Nanobody mutations against ribosomal protein uS9

The target is small ribosomal subunit protein uS9 from Planctomycetia.

Target sequence: MVAPKKDTLTGEALGTGRRKTSVARVRVRAGSGKVTINGRDLLHYFPRIEDQRNVLDALDLTGQREAVDVNIRVAGGGLTGQSGACKMGLARALISHNGELFGPLRDNNFLTRDSRMKERKKYGLRGARRGVQFSKR

Starting nanobody, numbered sequentially rather than by an antibody scheme: QVQLVESGGGLVQAGDSLRLSCAASGRTSILDAMGWFRQAPGKERERVASIRLDSGRTDYADSVKGRFTISRDNAKRTLYLQMNTLKPEDTAVYYCAAQDIDDEMYWGQGTQVTVSS

Backbone model:
């Protein structure tokens, strides 16, 4: 369960995300859809579409794309790690902003490092050699 | 590395106005936001108003909304709090506060505001 957090000075909703050595500190407030990262707009900071999606998908899923402004300070690691940290931090900040967003964000794996293999292929275990089970996995 | 000094407090009557000032000095370029807190005797310190230094966006506690206005003068590095229609409930020590990009807080020494009926 992610604990809601608000900035004591500004009242902004806060969330922190980590990925490898990257740390993102995310601030969310009611607004018009501006997203800034380390003082730059999203598309300038993350030129790769996959990294941009890591930030935008949570906003689209929750219907918040034009309802909030987002400010992110991220450091450490490379851009791929940073965009992953932003994804998690933004999800947490959105929940701090509106707790009703917890269910959708959890159910779509925005709160965990998702996408581990769905099942572990034991090297051998499951396996029979050639395949007692075909698919295997 | 940031110093904040408040001034402008005093004793006034209900309905009066006061303007508080907060002079910031030192490494003020690292600040992202400033604001005012207040603490009445026996109570926890509470936020009164804040302003983002990069955008100018302001935010106010419900108890002061419409009566207090926060503003700043970048050239003088001074934060202001205009307090109109003061009530006895506004009596408190008012603290200037600032927050840097790493969320570290800096505090002034406080200035007393007393509102008598």
């Amino acid at each position: 369960m992610v604990a809601p957090k608000k900035d004591t000075l500004t009242g902004e909703a806060l969330g922190t995300g980590r990925r490898k050595t990257s740390v993102a500190r995310v601030r969310v407030r009611a607004g018009s859809g501006k997203v800034t990262i380390n003082g730059r707009d999203l598309l300038h900071y993350f030129p790769r579409i996959e990294d941009q999606r890591n930030v935008l998908d949570a906003l689209d899923l929750t219907g918040q794309r034009e309802a909030v402004d987002v400010n992110i300070r991220v450091a450490g690691g490379g851009l791929t790690g940073q965009s992953g940290a932003c994804k998690m931090g933004l999800a947490r900040a959105l929940i701090s902003h509106n707790g009703e967003l917890f269910g959708p964000l959890r159910d779509n794996n925005f709160l965990t490092r998702d996408s581990r293999m769905k099942e572990r292929k034991k090297y051998g275990l499951r396996g029979a050699r050639r395949g007692v089970q075909f698919s295997k996995r | 590395q940031v110093q904040l000094v408040e001034s402008g407090g005093g004793l006034v009557q209900a309905g009066d106005s006061l303007r508080l000032s907060c002079a910031a000095s030192g490494r003020t370029s690292i600040l992202d936001a400033m604001g005012w807190f207040r603490q009445a005797p026996g109570k926890e310190r509470e936020r009164v108003a804040s302003i983002r230094l990069d955008s100018g966006r302001t935010d106010y506690a419900d108890s002061v909304k419409g009566r207090f206005t926060i503003s700043r003068d970048n050239a003088k590095r001074t934060l202001y709090l205009q307090m109109n229609t003061l009530k006895p409930e506004d009596t408190a020590v008012y603290y200037c506060a600032a927050q840097d990009i790493d969320d570290e807080m800096y505090w002034g020494q406080g200035t007393q505001v007393t509102v008598s009926s």

All structures and changes in binding described here are computed, not measured.

Mutant 1. What does A33N do to the starting nanobody, our first baseline, whose CDR1 residue A33 only grazes target L9 and T10? Prediction: Computed binding drops sharply, and no reliable pose emerges. A larger, polar side chain may not fit here.

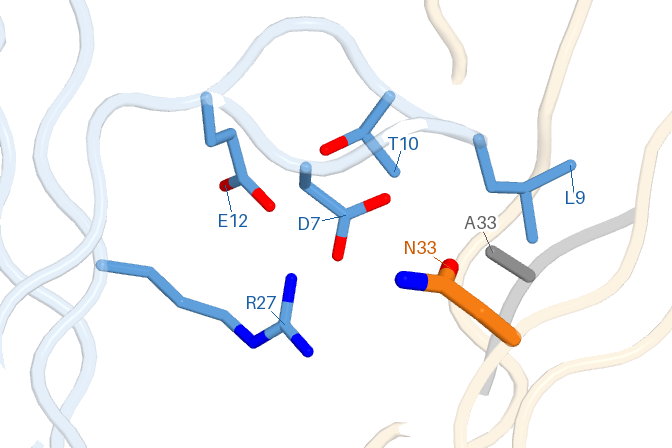
A33N near target L9 and T10, with the old side chain gray, the new one orange and target residues blue. The close-ups each come from a single predicted structure, whose polar contacts are dashed; the discussion ignores those that don't recur across predictions.

Mutant 2. How does R52Y+D54E+A98S fare? In CDR2, R52 forms a salt bridge with target E12 but lies near the positive R27 and R73, while D54 has no lasting contact. A98 in CDR3 brushes target L9. Prediction: Binding is essentially unchanged, and the baseline stays. Y52 packs against target T10 and E12 and hydrogen-bonds to E12, perhaps replacing the salt bridge's contribution. E54 and S98 add no contacts.

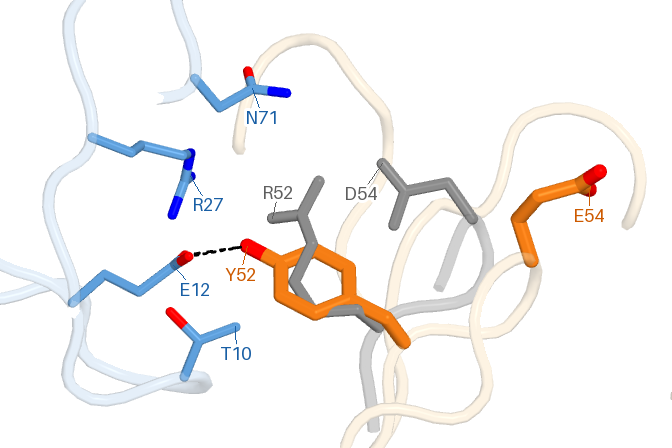
R52Y and D54E with target T10, E12, R27 and N71.

Mutant 3. What about D54N alone, at that CDR2 position with no lasting contact? Prediction: The effect is negative, with no dependable pose. Contacts do not explain this, though a negative charge may suit such an arginine-rich target.

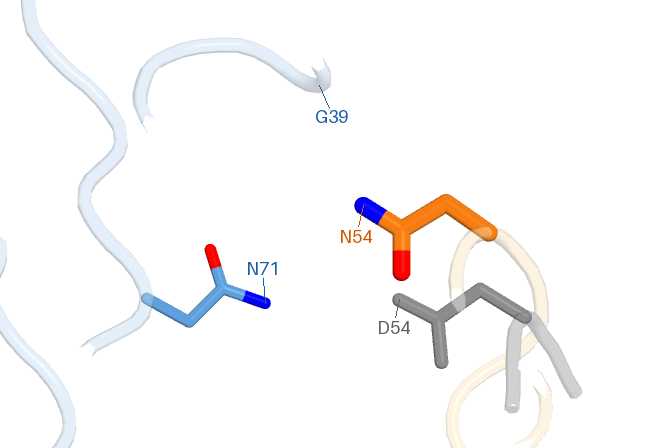
D54N with target G39 and N71.

Mutant 4. What follows from D32Y+R52S+A98P? D32 in CDR1 pairs with target R73, R52 pairs with target E12, and A98 lightly touches target L9. Prediction: A large loss, with the binding pose left uncertain. Two salt bridges are removed and proline may distort the base of CDR3, but these effects cannot be separated.

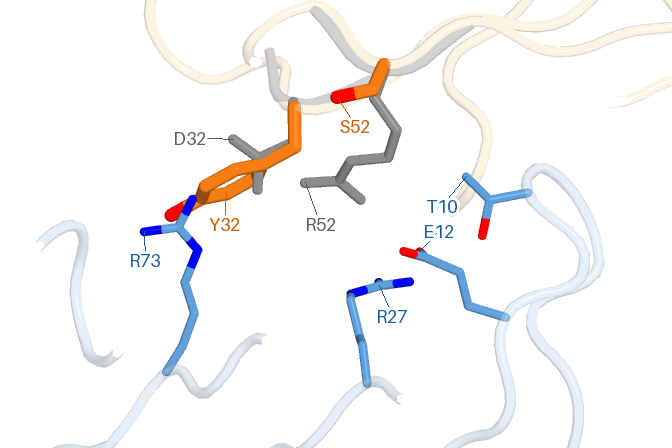
D32Y and R52S laid onto the baseline's pose, with target T10, E12, R27 and R73.

Mutant 5. And D32Y+R57Q+D102Y? D32 pairs with target R73. R57 in CDR2 pairs with target E12 and rests against the like-charged R29, while D102 in CDR3 grazes target R25. Prediction: Computed binding goes up, making this the baseline. Y32 hydrogen-bonds to target E12 and packs against E12 and R27. Q57 stays against R29 without the repulsion, and Y102 still only grazes R25. Better packing and fewer like-charge encounters may outweigh the lost salt bridges.

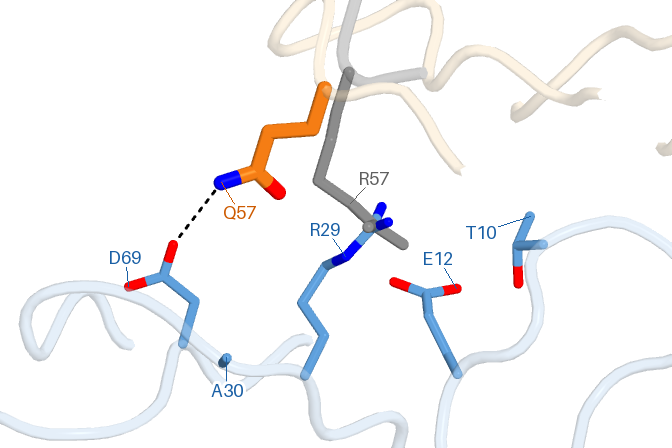
R57Q with target T10, E12 and R29.

Mutant 6. What is the effect of Y32E+Q57R+M105D? Y32 contacts target E12 and R27, Q57 leans on target R29, and M105 in CDR3 packs against target L9. Prediction: The combination is expected to hurt badly and yields no credible pose. Each new charge could be responsible: E32 near target E12, R57 near R29, or D105 against the hydrophobic L9.

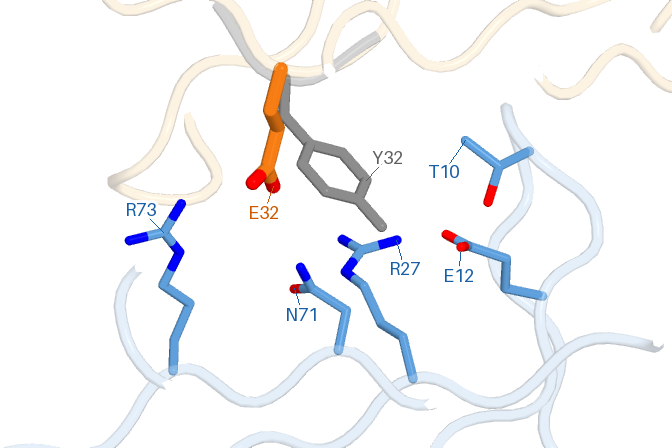
Y32E laid onto the baseline's pose, with target T10, E12, R27 and R73.

Mutant 7. How does S50V+R52K compare? S50 in CDR2 packs against target L9 and hydrogen-bonds to its backbone, and R52 pairs with target E12. Prediction: Computed binding falls steeply, without a trustworthy pose. Valine lacks the hydroxyl for that hydrogen bond, a plausible cause, although the lysine may contribute.

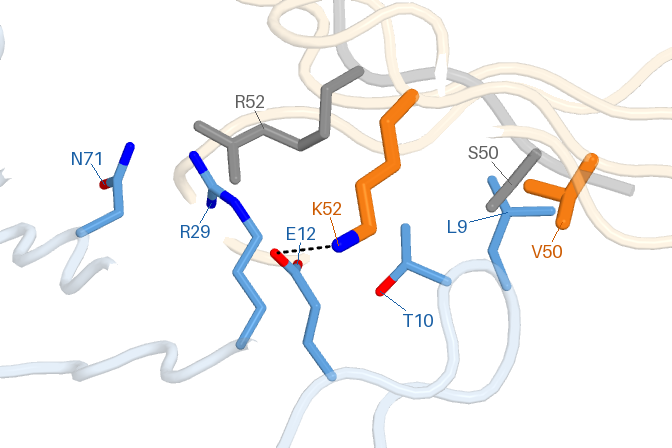
S50V and R52K with target L9, T10 and E12.

Mutant 8. What happens with S50Y+M105I, which replaces two residues that pack against target L9? Prediction: The effect is strongly negative, and the pose is unresolved. Tyrosine may be too bulky for serine's place, and branched isoleucine may fit less well than flexible methionine.

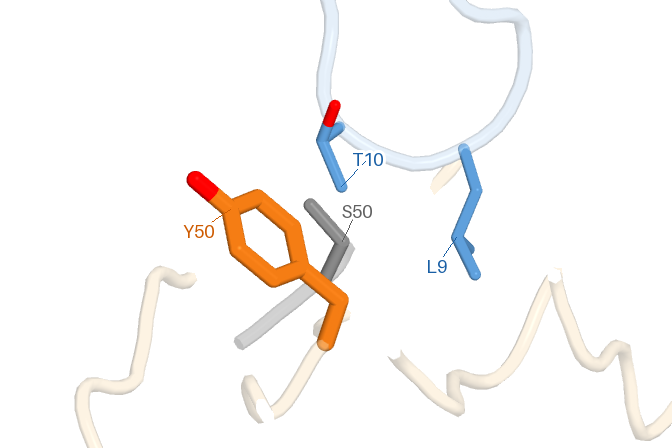
S50Y with target L9 and T10.

Mutant 9. What does Q99R do in CDR3, where Q99 hydrogen-bonds to target D7? Prediction: A gain, and this mutant becomes the baseline. R99 forms a salt bridge with D7, which apparently outweighs the nearby positive charge of target R27. Nanobody R52 also comes to rest against target R29.

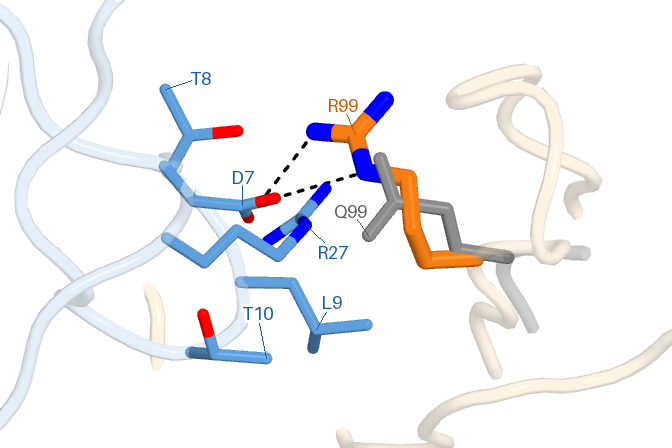
Q99R with target D7, T8 and R27.

Mutant 10. How about Q57Y+D103W? Q57 packs against and hydrogen-bonds to target R29, while D103 in CDR3 forms salt bridges with target R25 and R27. Prediction: The pair is expected to help and is carried forward. W103 lies across target L14, G15, T16 and R25, whereas Y57 makes no lasting contact. Nanobody R99 gains a hydrogen bond to target T8, and I101 loses its backbone bond to target R25. The broad tryptophan ring covering the target's strands is a likely reason, though it is not tested alone.

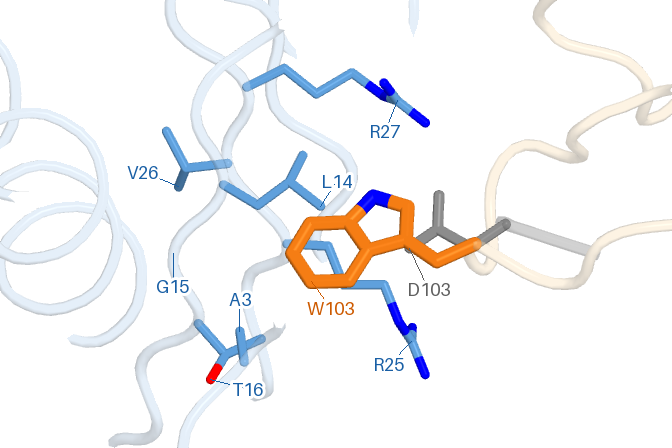
D103W with target L14, G15, T16, R25 and R27.

Mutant 11. What comes of Y32F+A33V+R52Q? Y32 now hydrogen-bonds to target E12 and R29 and packs against E12 and R27. A33 grazes target L9 and T10, and R52 pairs with E12 while touching R29. Prediction: Computed binding goes far down, with no convincing pose. Losing the tyrosine hydroxyl and the salt bridge may leave E12 poorly partnered, and valine may crowd position 33.

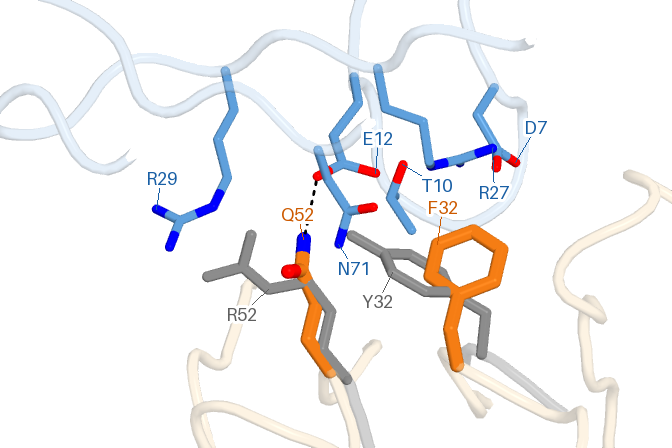
Y32F and R52Q with target E12, R27 and R29.

Mutant 12. What if Y102D restores the original residue where Y102 only brushes target R25? Prediction: The effect is negative. D102 touches R25 just as lightly, but nanobody W103 loses its packing against target T16. Tyrosine may help indirectly by positioning the loop.

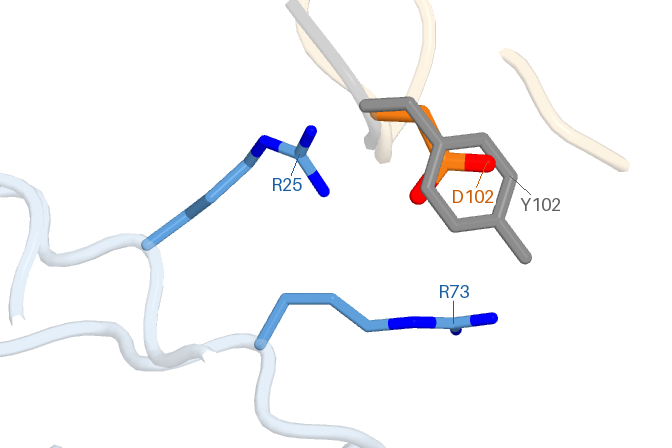
Y102D with target R25 and R73.

Mutant 13. What about the reversion Y32D, at the residue contacting target E12, R27 and R29? Prediction: Computed binding goes down. D32 regains its salt bridge with target R73. Nanobody D54 hydrogen-bonds to target N71, R52 again sits near the like-charged target R27, and W103 trades target T16 for R27. A hydrogen-bonding ring seems to serve position 32 better than an acid.

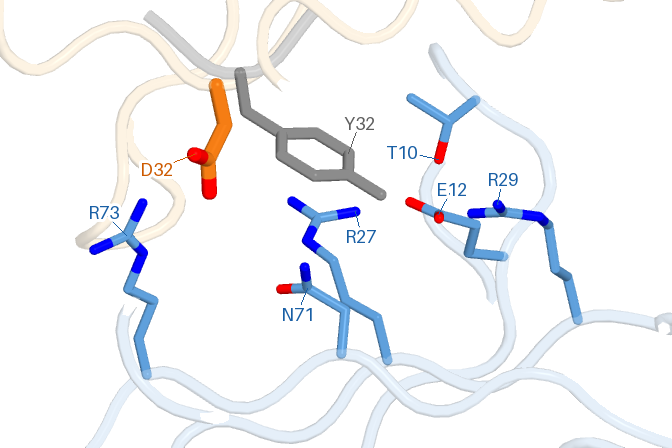
Y32D with target E12, R27, R29 and R73.

Mutant 14. What does S55T do at a CDR2 position with no lasting target contact? Prediction: It is expected to hurt. T55 makes no steady contact either, so the interface offers no explanation.

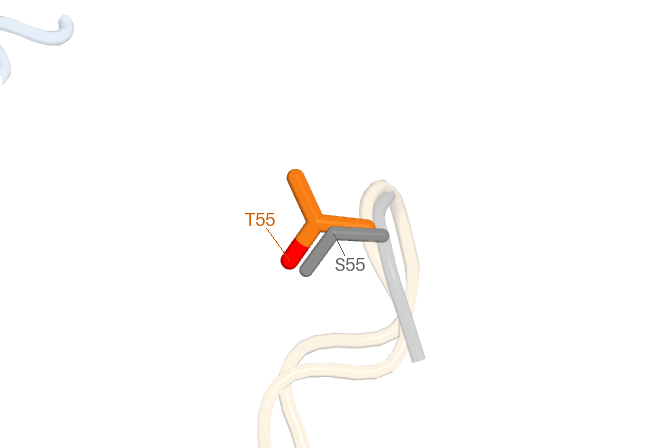
S55T, with no target residue close enough to draw.

Mutant 15. How does Y32H+R52N+S55T fare? Y32 contacts target E12, R27 and R29, R52 pairs with E12 beside the like-charged R29, and S55 has no steady partner. Prediction: A gain, giving a new baseline. H32 hydrogen-bonds to target R27 and N71 and packs against R27 and R73. N52 hydrogen-bonds to target E12 and N71, and T55 packs against N71. The backbones of nanobody S29 and L31 now bond to target R73, although W103 loses its packing on target T16. Since S55T alone is a predicted loss, the gain probably comes from the other two mutations or from all three together, building a polar network with less repulsion.

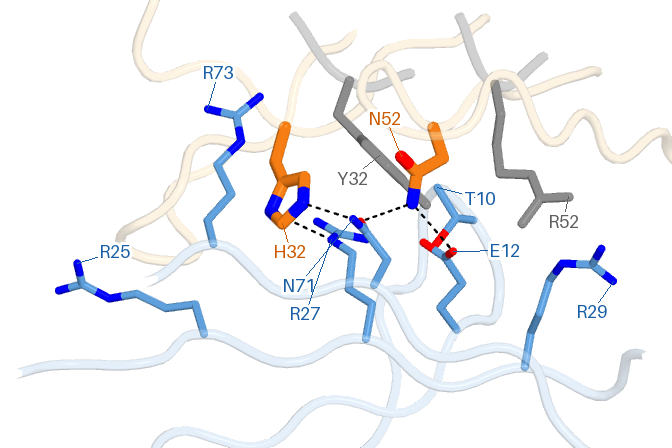
Y32H and R52N with target E12, R27, N71 and R73.

Mutant 15 is the best overall. It carries D32H+R52N+S55T+R57Y+Q99R+D102Y+D103W, with a confidently modelled interface and a large predicted gain over the start.

Final sequence: QVQLVESGGGLVQAGDSLRLSCAASGRTSILHAMGWFRQAPGKERERVASINLDTGYTDYADSVKGRFTISRDNAKRTLYLQMNTLKPEDTAVYYCAARDIYWEMYWGQGTQVTVSS

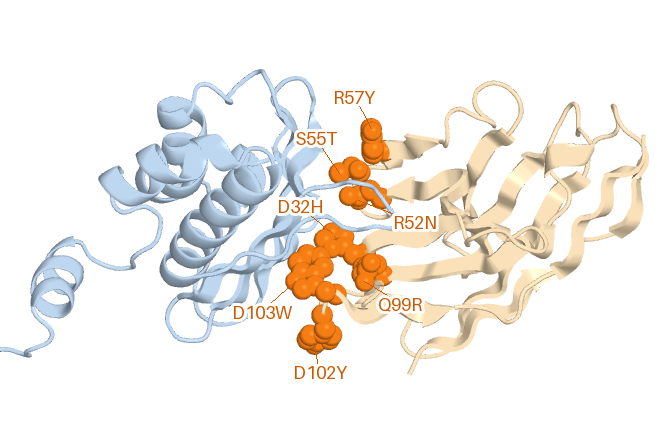
The final complex, with the target pale blue, the nanobody pale orange and side chains that differ from the start as orange spheres.

What does this target want from a binder? Around target L9, the predictions favor keeping nanobody F37, R47, S50 and M105, which supply packing and hydrogen bonds to its backbone. Beside it, target D7 suits a positive partner, R99.

On the target's arginine-rich strands, the predictions favor rings and neutral hydrogen-bonding groups: H32 against R27 and R73, W103 over L14, R25 and R27, Y102 beside R25, and N52 linking E12 with N71. Nanobody Y57 ends up against target R29, and I101 against R73. An acid is worth keeping at nanobody position 54, which finally pairs with target R73.

The predictions disfavor enlarging nanobody A33, returning aspartate to positions 32 or 102, and making S55T alone. Replacing S50 or M105 also looks risky, though those mutations are tested only in combinations. Charge pairing alone is a poor guide here, since several predicted gains give up salt bridges.